The surface that this nanobody covers on the heart-like fatty acid-binding protein of Lethenteron reissneri is formed mainly by helices and neighbouring loops. Leucines, phenylalanines and a proline make up a hydrophobic patch, and asparagines offer hydrogen bonds alongside it.

Target sequence: MAVKALNGTWDLQGSENLLPYVQAIGNNFDAFKSVLGPSNKYIQIISIDGEHVTIESTTNIHSTAFTGKLNAENEEVTLDNRKVKSIVSVDGGKLLHVQKWGDAVNTIVREVRDGKLYATYTIGNVVMKRSFQKIR

Starting nanobody: QVQLVESGGGLVQAGGSLRLSCAASGSTSSIEFSGWYRQAPGKERELVAAIILGTGKTYYADSVKGRFTISRDNAKNTVYLQMNSLKPEDTAVYYCAALPDGPSGLYWGQGTQVTVSS

In silico complex, binder last:
């Protein structure tokens, strides 16, 4: 019910703590290219249908998607070319997306408040926050 | 706010060198990241070199490694791109960009044209 509010196409409006997060996920050229792209276009497309979930990330030069079942481990390649093990779950209207590679864990919590998508990215003690406006 | 002005572009023969400069003004003390991007006609703008201003660490696209060097002069609030062994495929408008801390995202210069003739 509340998690269905996440369904849609979302346009990035702002980011907080962006550079520390990029440094924490890889601190390499691919990380900077993917997160500090040359345009303002960064689109999240979220589709939750029963236990099936798709989370697509699109910039002007690259697209990736997580596609899988809720609560099942899947392989995912991120925009910055990390090969990660991912689990996506729902908790009280929030969409939790955990990515693991080597000893690193990145946790993404997505929720809708007042028609806007808020995403919180956590790796170690580094927290990045993003907000999105719904397009459709 | 931050203003960025690129200079140093021009026409050069293949195999030649150019040095681009990006002078920053305004609220420059908060800049944590600077990068050089380029855009060839009909192509998307792409990152070619980056520098973390706090640590001095640098990063390069594979297409320019060993030929381009990004550097900084903190006293002048200026970031440079030394471009050596230039090739015709390096022809593009080169833009510098800067990321201050906070929510605002990248600030951009107006660009400088680099043309490499064969």
């Amino acid at each position: 019910m509340a998690v269905k509010a996440l369904n849609g196409t979302w346009d990035l409006q702002g980011s907080e703590n962006l550079l520390p997060y990029v440094q924490a996920i890889g601190n390499n050229f691919d990380a900077f290219k993917s997160v500090l792209g040359p345009s303002n276009k960064y689109i999240q497309i979220i589709s939750i249908d029963g236990e099936h979930v798709t989370i697509e990330s699109t910039t002007n030069i690259h697209s990736t998607a997580f596609t899988g079942k809720l609560n099942a481990e899947n392989e995912e390649v991120t925009l910055d070319n990390r090969k990660v093990k991912s689990i996506v779950s729902v908790d009280g209207g929030k969409l939790l997306h955990v990515q693991k590679w080597g000893d690193a864990v990145n946790t993404i919590v997505r929720e809708v408040r007042d028609g806007k998508l808020y995403a919180t990215y956590t790796i170690g003690n580094v927290v990045m926050k993003r907000s999105f406006q719904k397009i459709r | 706010q931050v203003q960025l002005v690129e200079s140093g572009g021009g026409l050069v023969q293949a195999g030649g060198s150019l040095r681009l400069s990006c002078a920053a003004s305004g609220s420059t003390s908060s800049i944590e990241f600077s990068g050089w991007y380029r855009q060839a006609p009909g192509k998307e703008r792409e990152l070619v070199a980056a520098i973390i201003l706090g640590t001095g660490k640098t990063y390069y696209a594979d297409s320019v490694k060993g030929r381009f060097t990004i550097s900084r002069d903190n006293a002048k609030n200026t970031v440079y791109l030394q471009m050596n062994s230039l090739k015709p495929e390096d022809t593009a408008v080169y833009y510098c960009a800067a990321l201050p801390d906070g929510p605002s995202g990248l600030y951009w210069g107006q660009g400088t044209q680099v043309t490499v003739s064969s």

All structures here are computed, and the effects on binding are estimates that no experiment has checked. Residues are numbered sequentially along each chain, without an antibody numbering scheme.

In the starting model, binder F33 in CDR1 lies against target L19, F32 and L36. From CDR2, I52 and Y59 also meet target F32, while L99 and L106 in CDR3 meet target L36. The framework takes part as well: L47 and A61 cover target F29, Y37, R45 and W108 surround target P38, and E44 hydrogen-bonds to target N60. Each candidate is made from the best design so far, the incumbent, and compared with it.

Checked in silico, D101R looks like an upgrade. This CDR3 position has no lasting contact with the target as either aspartate or arginine, so the contacts do not explain the gain. Reversing the charge may alter longer-range electrostatics or the shape of the loop. The candidate becomes the incumbent.

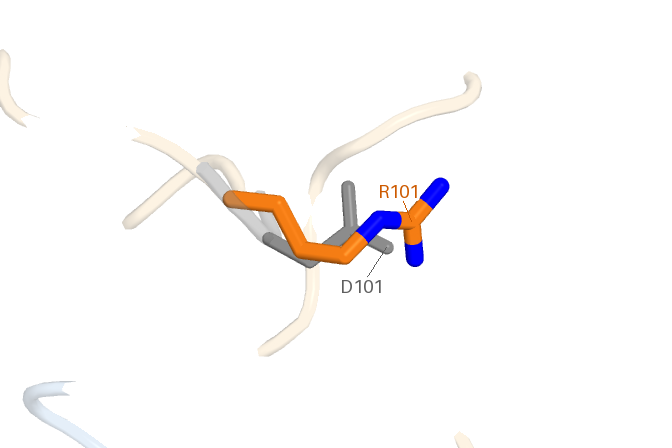
Binder mutation D101R, with the old side chain gray and the new one orange; target residues, blue in the close-ups, are here too distant to be drawn. Here and below, any dashes link polar atoms that lie close in one sampled model; only those that persist from model to model count as bonds in the text.

As a result of F33Y/I52V/K57S/Y59N, predicted affinity increases. In CDR2, N59 gives up the tyrosine's hydrogen bond to target N27, stays against N28 and F32, and now touches F29 and hydrogen-bonds to its backbone. Binder V52 keeps the isoleucine's contacts with target L19 and F32, and binder position 57 still only grazes target N27. Binder Y33 retains target F32 and L36 but loses L19 in this model. Elsewhere, binder Y37 gains target G37 and binder A50 gains target F32. Smaller CDR2 side chains may let the surfaces settle closer, though no single mutation can be credited from this comparison. All four are carried forward.

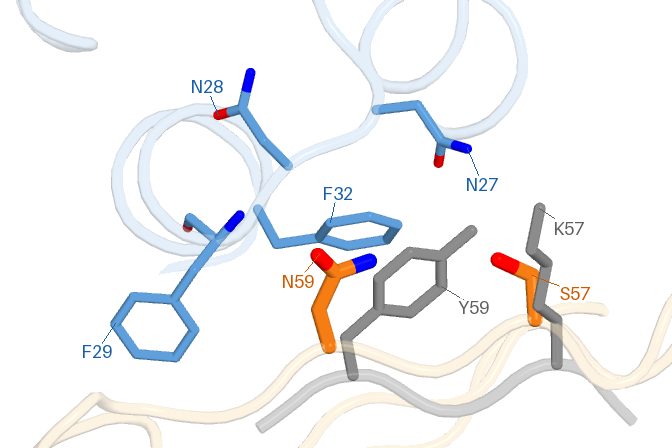
Binder mutations Y59N and K57S with target N27, N28, F29 and F32.

Against the incumbent, N59S/L99I is predicted to make a far poorer binder. The candidate cannot be placed reliably on the target, so its contacts are unknown. It replaces both the asparagine bonded to the backbone of target F29 and the CDR3 leucine resting on target L18 and L36. Either loss could matter, and the incumbent stays.

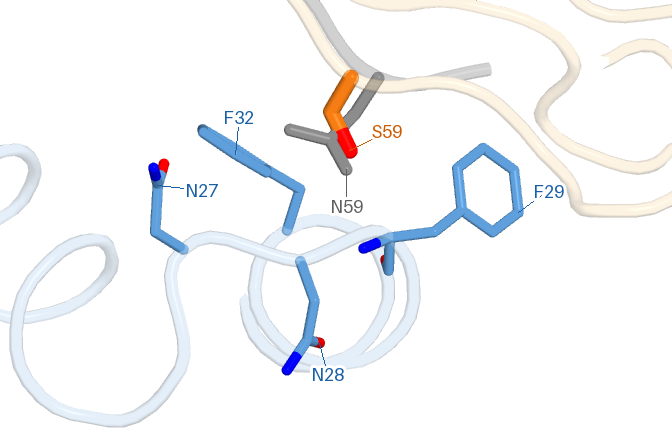
Binder mutation N59S with target N27, N28, F29 and F32.

Relative to the incumbent, Y33F/A50I/G102E/P103I is expected to bind far worse. Binder F33 picks up target L19, and binder I50 keeps the alanine's contact with target F32. In CDR3, I103 settles against target S15 and L18, while E102 loses the glycine's faint touch on target S15. Contacts also disappear between binder Y37 and target G37, binder L47 and target F32, and binder L99 and target L18. The added bulk may displace neighbours that already fit. None of these mutations is kept.

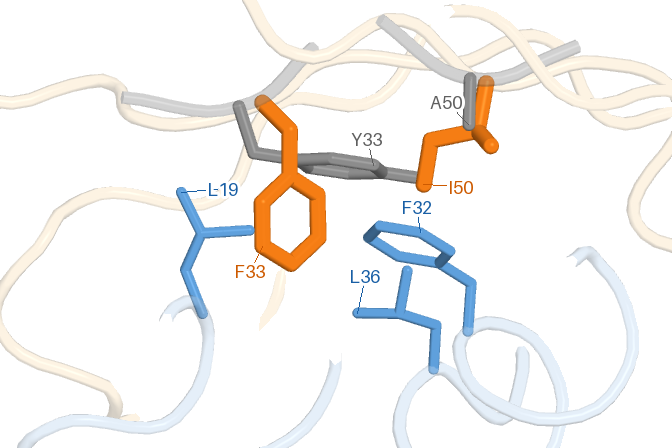
Binder mutations Y33F and A50I with target L19, F32 and L36.

Modelled together, Y33T/V52T/S57R/N59S look like a large downgrade. No dependable binding arrangement emerges. The threonines put small, partly polar side chains where the incumbent meets hydrophobic target L19, F32 and L36, and serine may be too short to reach the backbone of target F29. These possible costs cannot be separated, and the candidate is dropped.

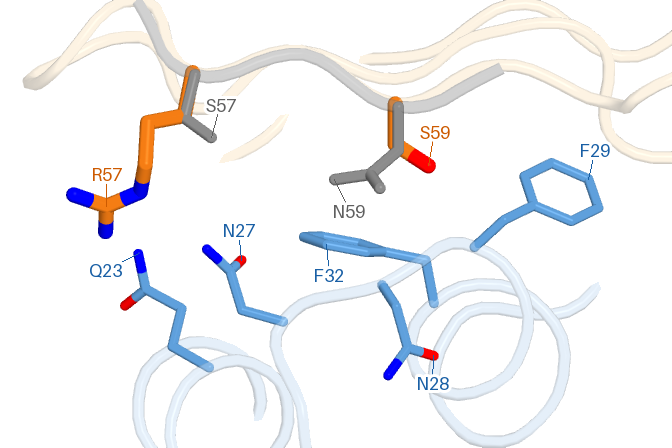
Binder mutations N59S and S57R, laid onto the incumbent's pose, with target Q23, N27, N28, F29 and F32.

With V52I/S57R, computed affinity decreases. Binder I52 adds target Q23 to the valine's contacts with L19 and F32, while binder R57, like the serine, only brushes target N27. No lost contact accounts for the decline, although larger side chains may fit this part of CDR2 less comfortably. The incumbent stands.

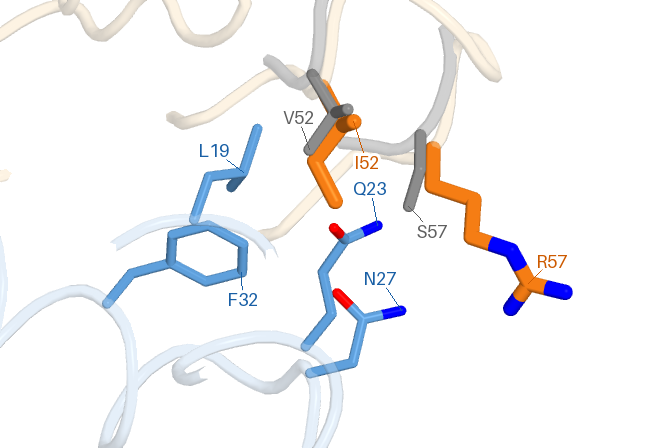
Binder mutations V52I and S57R with target L19, Q23, N27 and F32.

Compared with the incumbent, Y33I/S57H is predicted to leave the nanobody a much poorer binder. Binder H57 hydrogen-bonds to both the side chain and backbone of target N27 and touches F32. Binder I33 reaches target L19, F32 and L36, and the backbone of binder L106 gains a hydrogen bond to target N40. In the framework, however, Y37 loses its packing against target G37 and P38, and L47 parts from target F32. The new hydrogen bonds, which must compete with water, may not repay that loss. Neither mutation is retained.

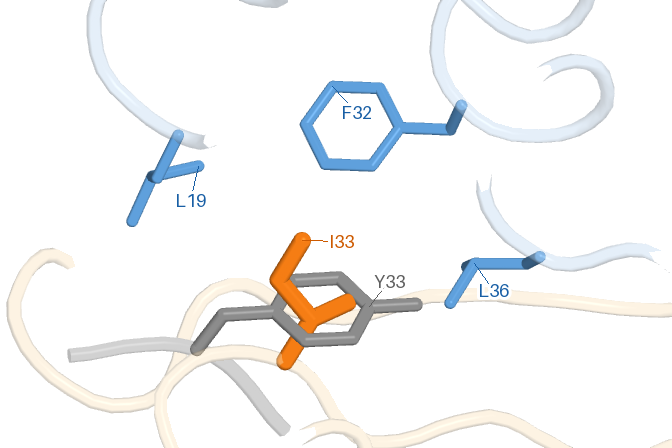
Binder mutation Y33I with target L19, F32 and L36.

Relative to the incumbent, S57R/P103G is expected to bind about the same. This time binder R57 lies against target N27 and hydrogen-bonds to its backbone, and binder Y33 gains target L19. In CDR3, glycine skims target S15 and L18 where proline skimmed G14, S15 and E16. Binder R57 thus seems tolerable, which casts some suspicion on V52I in the earlier pair without isolating it. The incumbent is unchanged.

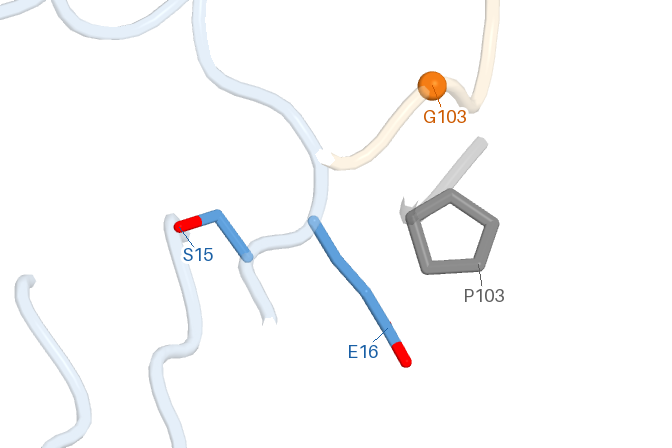
Binder mutation P103G with target S15 and E16.

Checked computationally, T55S looks like a wash. Neither side chain at this CDR2 position holds a steady contact with the target, so removing a methyl group plausibly matters little. Binder Y33 again gains target L19, with no evident benefit, and T55 stays.

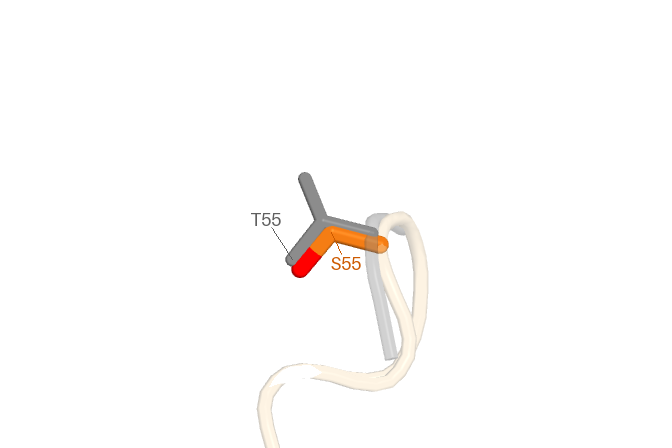
Binder mutation T55S, with no target residue near enough to be drawn.

As a result of L99I alone, modelled affinity falls sharply. Binder L99 rests on target L18 and L36, whereas the isoleucine candidate has no reliable placement. The two side chains are equal in size, but isoleucine branches closer to the backbone, which may spoil the fit or distort CDR3. This mutation could by itself account for the result of N59S/L99I, leaving the cost of N59S unknown. The leucine is retained.

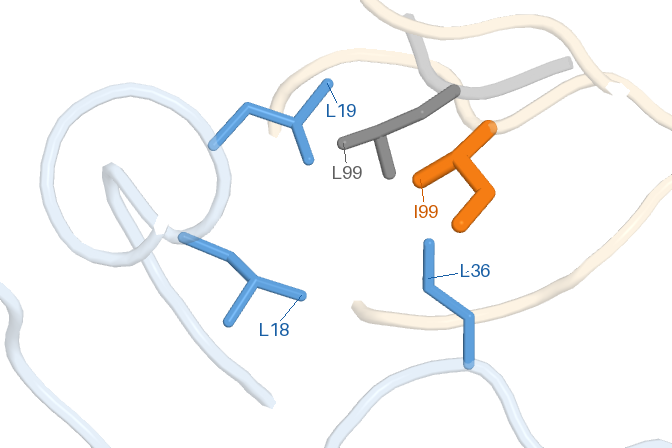
Binder mutation L99I with target L18, L19 and L36.

Against the incumbent, P103S/S104G is predicted to make a better binder. Binder S103 keeps only a light touch on target S15, and binder G104 comes just within reach of target S15 and L18, where the former serine had no stable contact. Binder Y33 meets target L19, as it also does in the two neutral candidates. Such slight differences explain little. Removing a proline and adding a glycine may instead free CDR3 to adopt a more suitable backbone shape. The pair is carried forward into a new incumbent.

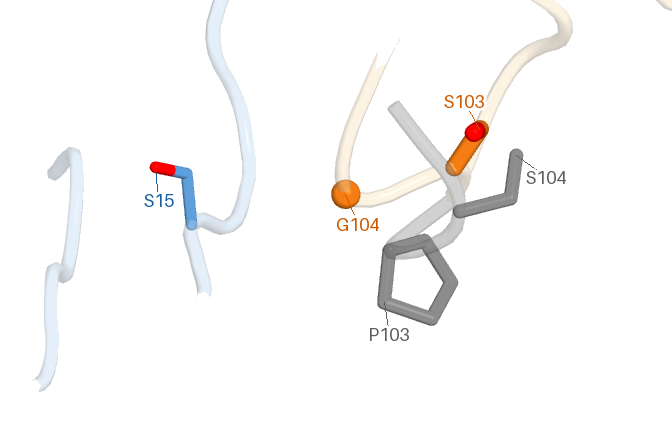
Binder mutations P103S and S104G with target S15, the old binder laid onto the new pose.

Relative to this incumbent, Y33I/N59D/L99K/L106I is expected to bind far worse. Binder K99 leaves target L18 and L36 for V35, binder I33 loses target L19, and binder D59 loses target N28 while keeping the bond to the backbone of F29. Binder I106 still meets target L36. The whole nanobody shifts: its Y37 trades packing on target P38 for L36, and its E44 separates from target N60 and I61. A charged lysine facing two leucines is a likely liability, but the blame cannot be apportioned. The candidate is discarded.

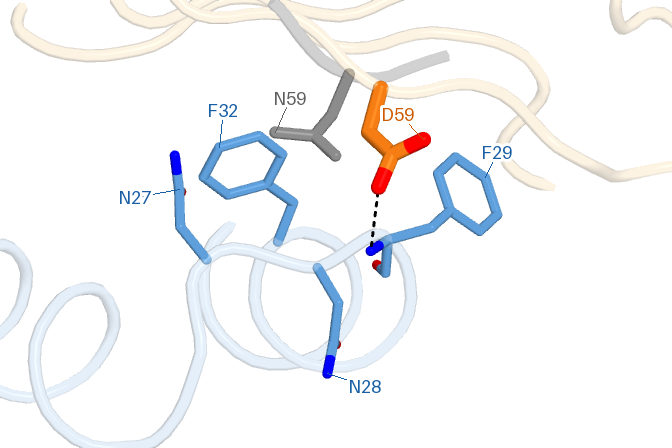
Binder mutation N59D with target N27, N28, F29 and F32.

In silico, G104R looks like a large downgrade. Where the glycine only grazes target S15 and L18, the arginine lies against target Q13 and hydrogen-bonds to its backbone. These added contacts do not explain the loss. CDR3 may favor a backbone shape or a close approach that a long, charged side chain hinders. The glycine stays.

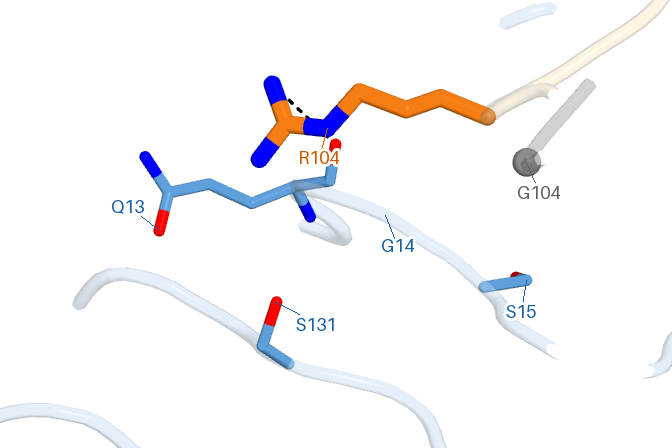
Binder mutation G104R with target Q13, G14, S15 and S131.

With Y33F alone, predicted affinity decreases. Both rings touch target L19, F32 and L36, so the contacts offer no reason. The comparison isolates the tyrosine hydroxyl, which may help through interactions with water or within the nanobody. The incumbent keeps Y33.

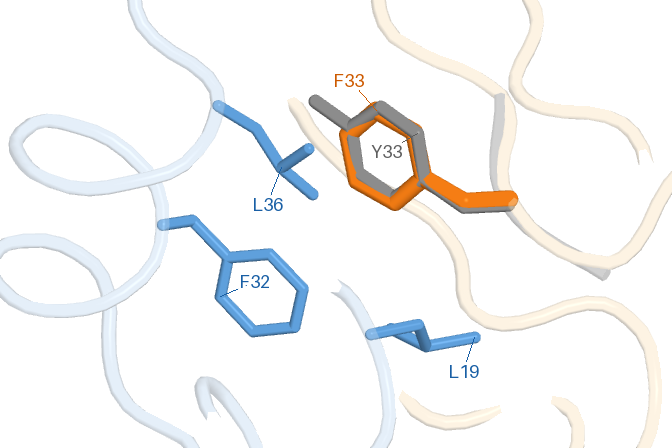
Binder mutation Y33F with target L19, F32 and L36.

Against the incumbent, Y33F/G104S is predicted to give a poorer binder. Binder F33 again retains target L19, F32 and L36, and binder S104 brushes target S15 and L18 just as the glycine does. Since Y33F is unfavorable by itself, the decline need not come from the serine, which appears less disruptive here than arginine. Neither mutation is adopted.

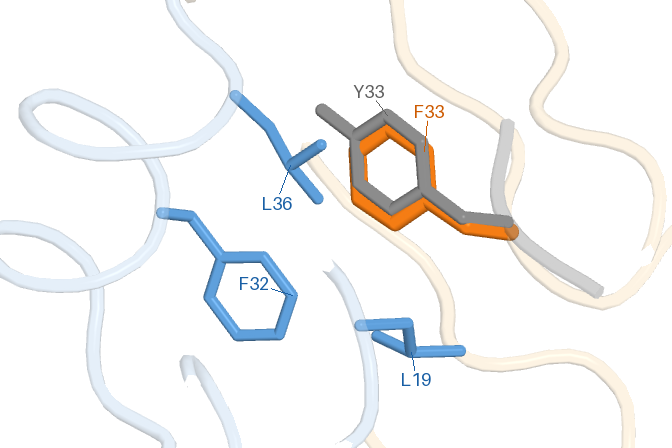
Binder mutation Y33F, from the Y33F/G104S candidate, with target L19, F32 and L36.

The best design overall carries F33Y/I52V/K57S/Y59N/D101R/P103S/S104G. It is predicted to bind far better than the starting nanobody, with moderate confidence in the modelled interface.

Final nanobody: QVQLVESGGGLVQAGGSLRLSCAASGSTSSIEYSGWYRQAPGKERELVAAIVLGTGSTNYADSVKGRFTISRDNAKNTVYLQMNSLKPEDTAVYYCAALPRGSGGLYWGQGTQVTVSS

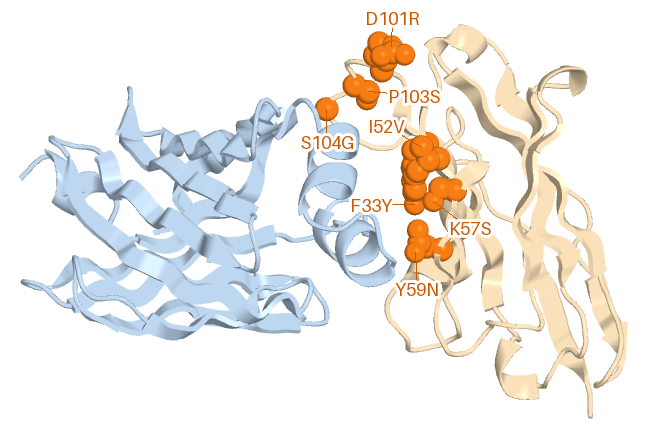
The final complex, with the target pale blue, the binder pale orange and the side chains that differ from the start as orange spheres.

The predictions favor a binder that fits closely over target L18, L19, F29, F32 and L36. At binder position 33 they prefer tyrosine to phenylalanine, and at 99 they strongly prefer leucine to isoleucine. In CDR2 they favor a compact combination: A50 and V52 against target F32, and N59 bonded to the backbone of target F29. Binder L47, A61 and L106 complete the hydrophobic cover, while framework Y37, R45 and W108 enclose target P38 and binder E44 bonds to target N60. CDR3 also benefits from R101 and the small S103/G104 pair, despite little direct contact.

The models argue against arginine at binder position 104, and against combinations that remove the aromatic ring at 33, enlarge 50 or 52, or put a charge at 99. Candidates that add hydrogen bonds at the rim, to target N27 or Q13, show no predicted gain, so preserving the fit on the hydrophobic patch appears to matter more.